# A nanobody against bacterial RecX

The surface covered on RecX, a bacterial regulatory protein, was a patch of helices and adjoining loops in the C-terminal half of the chain. It mixed exposed hydrophobic side chains with charged ones and accessible backbone.

Target sequence: MNDREYALRKARLMAEKGWGNFPIRLALMDLKIPEGLVDDALNRVSKEFGEEERITMLLEKRKGLEREKMIRFLTGRGFAFEKIFEILGGVDS

Starting nanobody: QVQLVESGGGLVQAGGSLRLSCAASGSEVVYFGRGWYRQAPGKQRELVAAINPLDKIKYADSVKGRFTLSRDNAKNTVYLQMNSLKPEDTAVYYCNVGRKGNYWGQGTQVTVSS

This is the structural model for those sequences.
Amino acid sequence: MNDREYALRKARLMAEKGWGNFPIRLALMDLKIPEGLVDDALNRVSKEFGEEERITMLLEKRKGLEREKMIRFLTGRGFAFEKIFEILGGVDS
Amino acid sequence: QVQLVESGGGLVQAGGSLRLSCAASGSEVVYFGRGWYRQAPGKQRELVAAINPLDKIKYADSVKGRFTLSRDNAKNTVYLQMNSLKPEDTAVYYCNVGRKGNYWGQGTQVTVSS
Repeated sequence: MNDREYALRKARLMAEKGWGNFPIRLALMDLKIPEGLVDDALNRVSKEFGEEERITMLLEKRKGLEREKMIRFLTGRGFAFEKIFEILGGVDS
Repeated sequence: QVQLVESGGGLVQAGGSLRLSCAASGSEVVYFGRGWYRQAPGKQRELVAAINPLDKIKYADSVKGRFTLSRDNAKNTVYLQMNSLKPEDTAVYYCNVGRKGNYWGQGTQVTVSS
């Protein structure tokens, strides 16, 4: 398996488990995959299963958590606060 | 798909009170921000009151001190208690779930007579 195929496979597996793009990037970089292939894998996975879809999946899988704990769980999965609140909505001050 | 049902509107004299309800379908709605907006004839829809995912509440200046937003998570319902109503409050009131895509209810008419 070449680096391109491995990077894409790894990124897909992590996205399907509900990881954000930042942890996926860090995992691929730690495997010494060239930056261009890391970028390419992340771009492809984002088109296939975007962070918004991953967050929505986790909301369903982990329903029952208190709201604050859910938000902490999502940030622990590497989703930015701004992305989380964009999806959840509401008027901030 | 989230479905929203507003209720509690009606005709009331100035100085009176109404309580609006917005029931939502979908168990994940408890994690979302909720809001009330209103639209008077010939005007654009405007914010009345909203609550974010961390339970912080914001009111339009025109309703502060008169309207109170509350949430019942067990029923997936938000309420808008409207006191000291004025003819200027006459509008169709819509609830909203702050999910991407902006889900809106069908609206409930509030009419405040002099």

All structures and outcomes here were computed, and none was confirmed by experiment. Residues are numbered sequentially along each chain, without an antibody numbering scheme. Each mutant was compared with the baseline, the best design up to that point.

## CDR1 and CDR2 on the helices and loops

The first mutant was Asn52Lys, in CDR2, where asparagine only grazed the target's Gly90, Val91 and Asp92. The edit was predicted to weaken binding. No reliable pose emerged, so the contacts offered no explanation, though a nearby aspartate was evidently not enough to favor lysine.

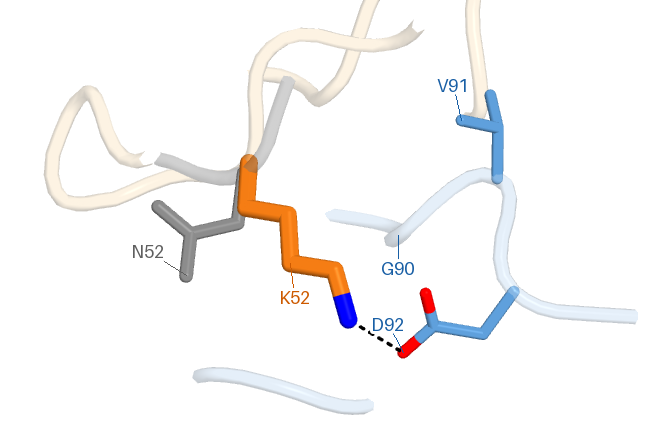
Asn52Lys beside the target's Gly90, Val91 and Asp92, with the old side chain gray, the new one orange and target residues blue. Throughout, dashed lines are the polar contacts of just the one model drawn; some don't hold up in repeat predictions, and the text doesn't count them.

Tyr31Asp replaced a CDR1 tyrosine that lay against the target's Leu59, Lys63, Leu65, Arg67 and Met70 and hydrogen-bonded to the backbone of Gly64 and Leu65. In the model, it made the binder less sticky, and the complex was uncertain. A short carboxylate probably could not fill this partly hydrophobic site, despite the positive charges around it.

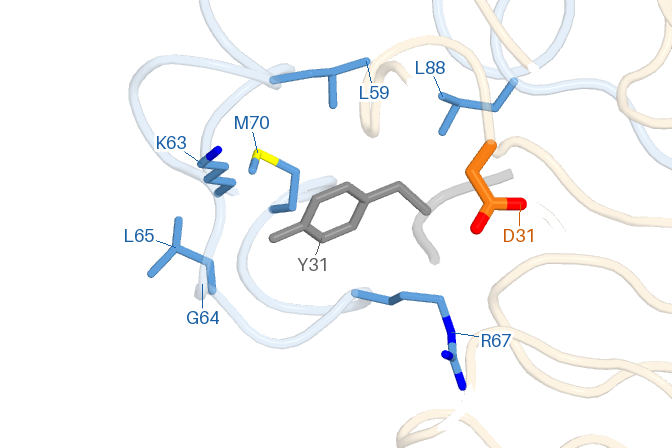
Tyr31Asp, overlaid on the earlier pose, near the target's Leu59, Lys63, Leu65 and Arg67.

Tyr31Phe kept the ring and removed only the hydroxyl that could reach the target's backbone. It appeared unfavorable to predicted binding and gave no dependable pose. This suggested that the hydrogen bonds mattered in addition to the ring's packing.

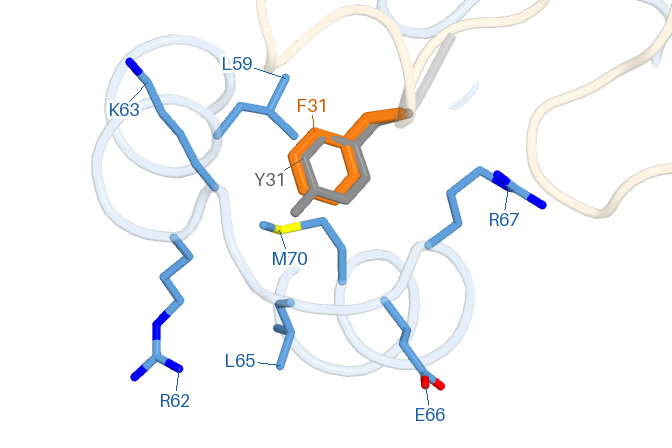
Tyr31Phe among the target's Leu59, Lys63, Leu65 and Met70.

Phe32Val shrank the next CDR1 residue, which rested on the target's Leu59 and Leu88. Modelled binding weakened, and the binder could not be placed with confidence. Valine was plausibly too short for this hydrophobic surface.

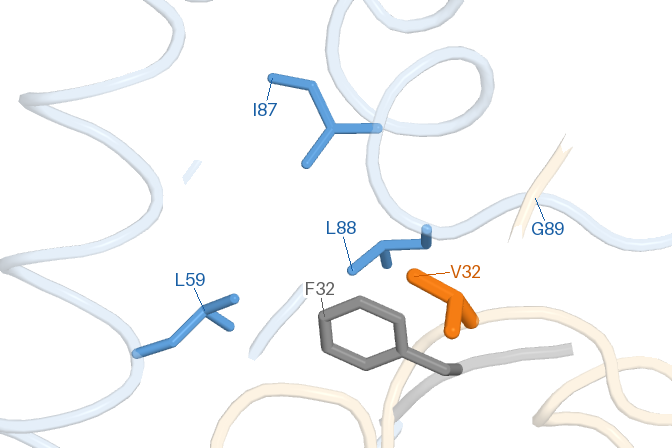
Phe32Val, overlaid on the earlier pose, near the target's Leu59 and Leu88.

Leu54Phe enlarged a CDR2 residue that sat against the target's Ile71 and Phe85. It left the binder less sticky in the prediction, with an unresolved pose. The rigid ring may have fitted poorly where leucine could adjust.

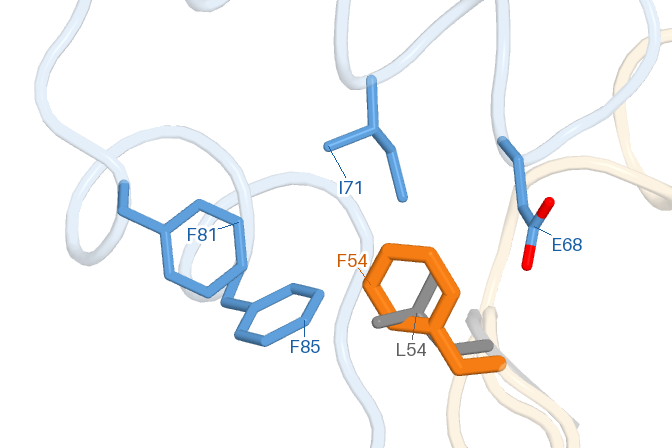
Leu54Phe beside the target's Ile71 and Phe85.

Val30Tyr altered a CDR1 valine that just brushed the target's Arg67. It proved highly favorable to predicted binding and became the baseline. Tyr30 packed against Arg67, and its backbone hydrogen-bonded to that residue. Aromatic rings pair well with arginine's flat, charged end, which may explain the gain.

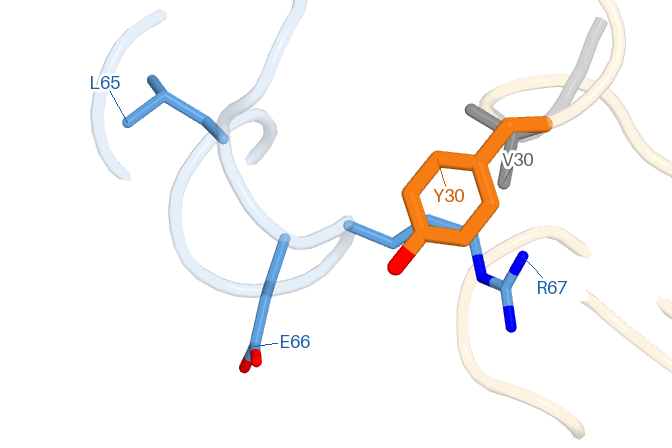
Val30Tyr beside the target's Leu65, Glu66 and Arg67.

## Backbone and side chains along CDR1 and CDR3

With Tyr30 in place, Tyr31Gly removed the side chain that spanned the target's Leu59, Met70 and the loop between them. Predicted binding fell sharply, and no convincing pose remained. The neighboring tyrosine apparently could not make up for the lost packing and hydrogen bonds.

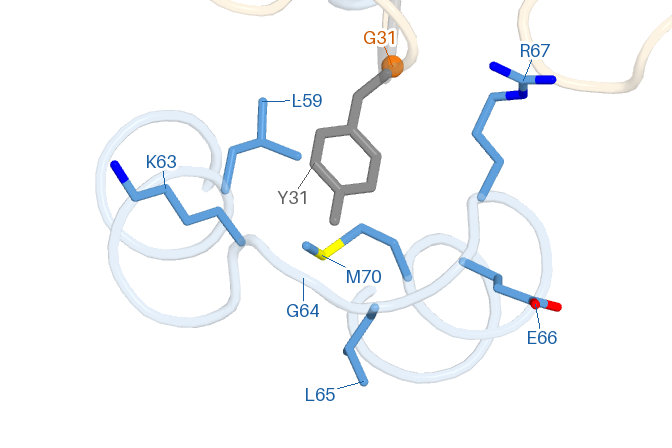
Tyr31Gly, overlaid on the earlier pose, near the target's Leu59, Leu65 and Met70.

Gly33Pro changed a CDR1 glycine that made a backbone-to-backbone hydrogen bond with the target's Leu88. The modelled binder became far less sticky and had no trustworthy pose. Proline lacks an amide hydrogen and restricts the backbone, and either property could have disrupted that bond.

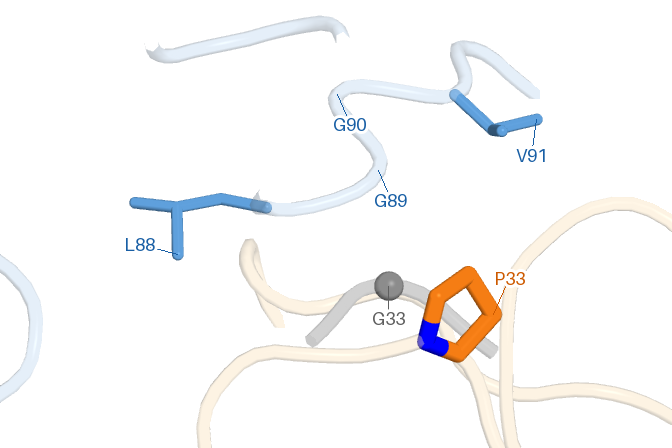
Gly33Pro beside the target's Leu88, Gly89 and Gly90.

Tyr31Ser put a small hydroxyl-bearing residue in place of the tyrosine that reached the backbone of the target's Gly64 and Leu65. It was strongly unfavorable in the prediction, leaving the pose uncertain. Taken with the other substitutions here, it implied that the site needed both the ring and the hydroxyl at its tip.

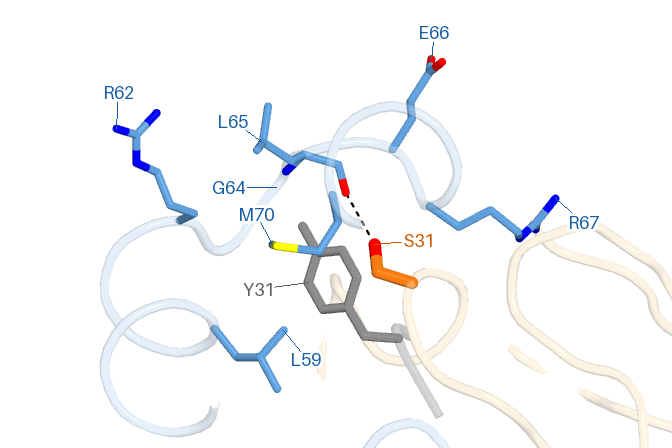
Tyr31Ser near the target's Leu59, Gly64, Leu65 and Met70.

Gly33Arg added a long, charged side chain at the backbone link to the target's Leu88. It was predicted to weaken binding. The link survived and Arg33 lay against the target's Gly89, but the binder's Tyr31, Ala50 and Leu54 lost contact with the target's Lys63, Val91 and Glu68, respectively. New contacts formed elsewhere, including an unfavorable approach of the binder's Glu28 to the target's Glu60. The added bulk probably shifted the fit.

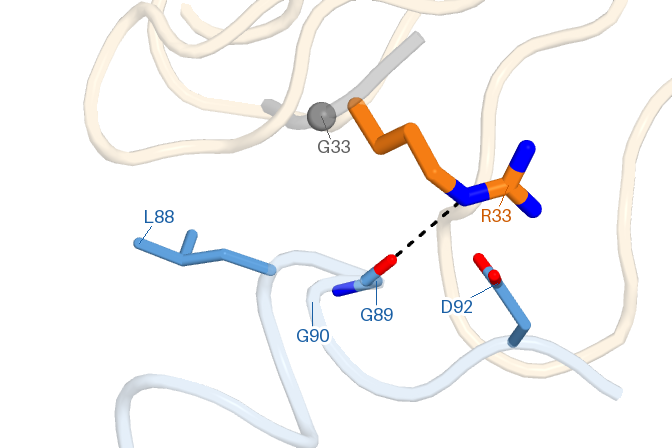
Gly33Arg beside the target's Leu88, Gly89 and Asp92.

Gly98Ser edited a CDR3 glycine that, in this baseline, only skimmed the target from Ile87 to Gly90. The model made this binder less sticky. Ser98 packed against the target's Gly89, while the binder's Ala50 and Leu54 again parted from the target's Val91 and Glu68. Even a small side chain may have nudged the binder out of position.

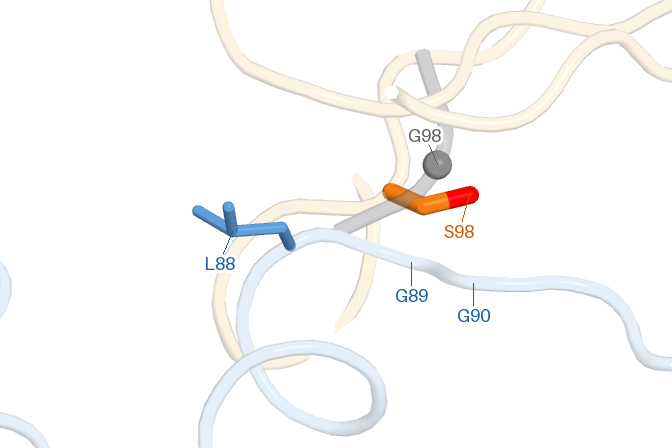
Gly98Ser beside the target's Leu88, Gly89 and Gly90.

## Around the target's Leu59 and Glu60

Glu28Ile replaced a CDR1 glutamate that had no consistent target contact in the baseline, although it had been near the target's Glu60 in the starting design. The edit was favorable to predicted binding and was carried forward alongside Val30Tyr. Ile28 packed against the target's Leu59 and Glu60, and the binder's Ser27 gained a hydrogen bond to Glu60. Added hydrophobic contact and relief of charge repulsion may both have contributed.

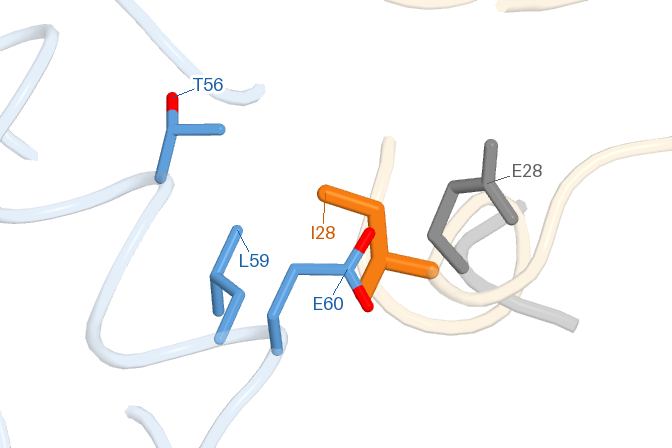
Glu28Ile beside the target's Thr56, Leu59 and Glu60.

Phe32Leu exchanged the ring lying on the target's Leu59 and Leu88 for an aliphatic side chain. Predicted binding stayed about the same, and the baseline kept phenylalanine. Leu32 touched Leu88 but not Leu59, while the binder's Leu54 gained contact with the target's Arg67. An aromatic ring therefore seemed dispensable here.

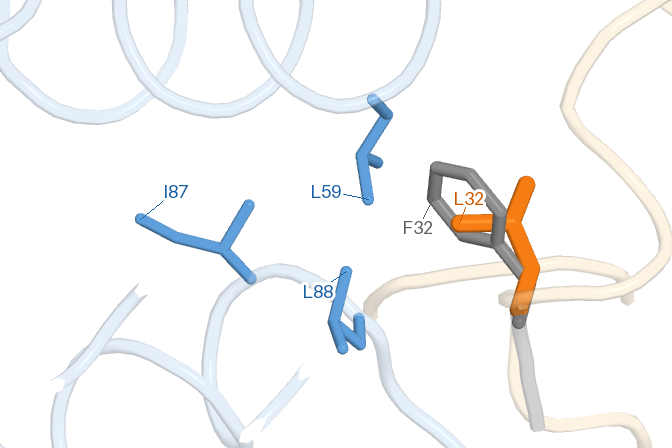
Phe32Leu near the target's Leu59, Ile87 and Leu88.

Phe32Val was then tried on the baseline carrying Ile28 and Tyr30, where phenylalanine still bridged the target's Leu59 and Leu88. It made the modelled binder much less sticky. Val32 kept only the Leu88 contact, as Leu32 had, so the contacts did not explain the difference. Valine's shorter reach, or its branching next to the backbone, was a possible cause.

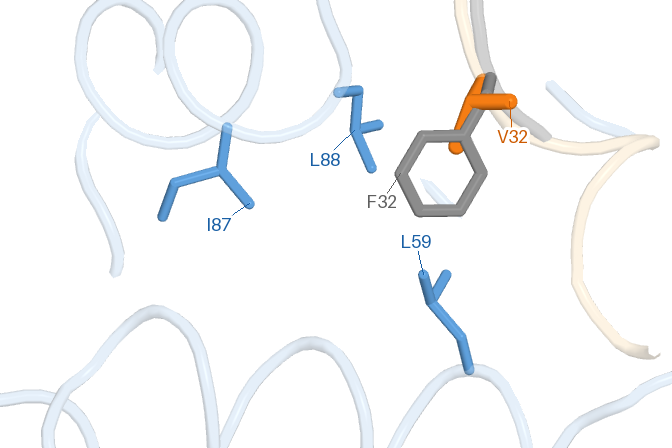
Phe32Val near the target's Leu59, Ile87 and Leu88.

## The rim of the interface

Ala50Gln lengthened a CDR2 residue that now rested on the target's Gly90. It appeared unfavorable to predicted binding. Gln50 lay against the target's Val91 instead, and the binder's Leu54 picked up the target's Ile71. These contacts did not account for the decline, though a polar amide may have suited the valine surface poorly.

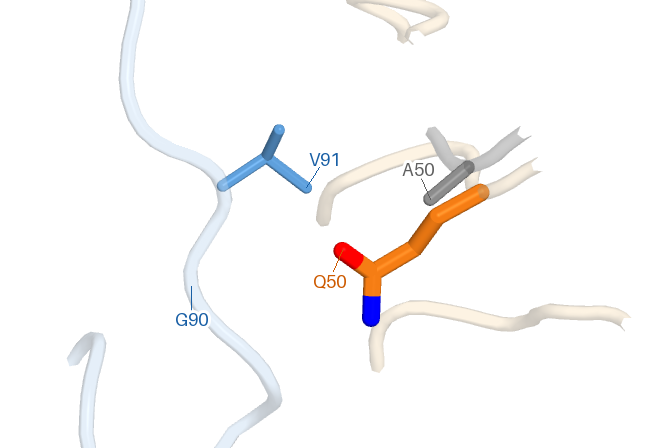
Ala50Gln beside the target's Gly90 and Val91.

Tyr30Asp substituted a carboxylate for the tyrosine that packed against the target's Arg67 and hydrogen-bonded to it through the backbone. Computed binding weakened. Asp30 formed a salt bridge with Arg67 but lost both earlier interactions. The arginine already paired with the binder's Asp55, so another charge probably offered less than a ring.

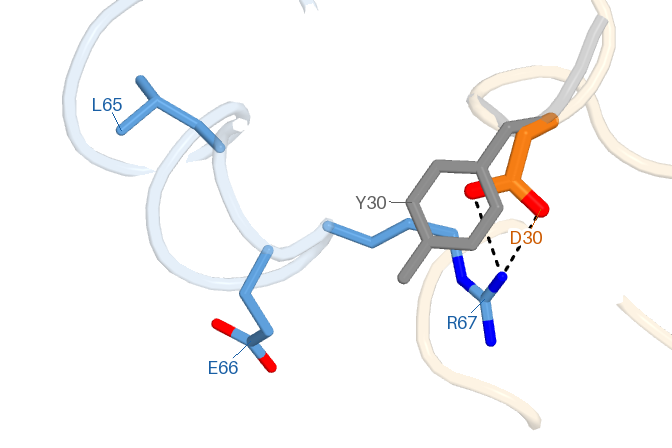
Tyr30Asp beside the target's Leu65, Glu66 and Arg67.

Ile28His placed a polar ring where isoleucine lay on the target's Leu59 and Glu60. It rendered the binder less sticky in the model. His28 hydrogen-bonded to Glu60 but gave up the packing. With glutamate also inferior here, the position seemed to prefer a hydrophobic side chain.

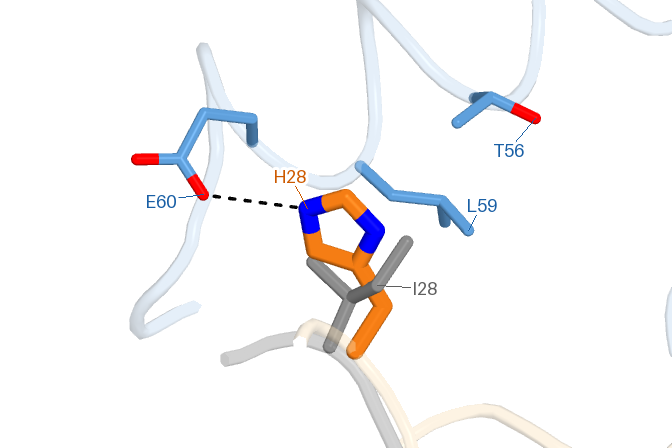
Ile28His beside the target's Thr56, Leu59 and Glu60.

## The whole interface

The best design was Glu28Ile + Val30Tyr. Its predicted binding was far better than that of the starting nanobody, and its interface was modelled with confidence.

Final nanobody: QVQLVESGGGLVQAGGSLRLSCAASGSIVYYFGRGWYRQAPGKQRELVAAINPLDKIKYADSVKGRFTLSRDNAKNTVYLQMNSLKPEDTAVYYCNVGRKGNYWGQGTQVTVSS

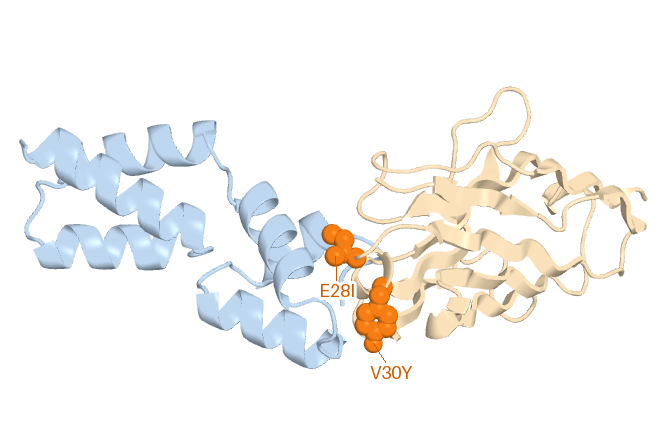
The final complex, with the target pale blue, the binder pale orange and the side chains changed from the start as orange spheres.

The predictions favored an interface carried largely by CDR1. Binder position 31 needed tyrosine, with its ring among the target's Leu59, Leu65 and Met70 and its hydroxyl at the loop backbone. Position 30 did best with tyrosine against the target's Arg67, and position 28 with isoleucine over the target's Leu59 and Glu60. Position 32 accepted phenylalanine or leucine against the target's Leu88, but not valine.

Where the binder met the target's stretch from Leu88 to Asp92, the predictions favored keeping Gly33, Ala50, Asn52 and Gly98, as every larger replacement tried there fared worse. Leucine was likewise preferred to phenylalanine at binder position 54, beside the target's Phe85. The final model also held salt bridges from the binder's Asp55 and Arg99 to the target's Arg67 and Glu52, which no edit tested directly.

Overall, the predictions favored close packing and backbone hydrogen bonds. They argued against crowding the target's Gly89 and Gly90, placing an acid near its Glu60, or trading a well-packed side chain for a lone salt bridge or hydrogen bond.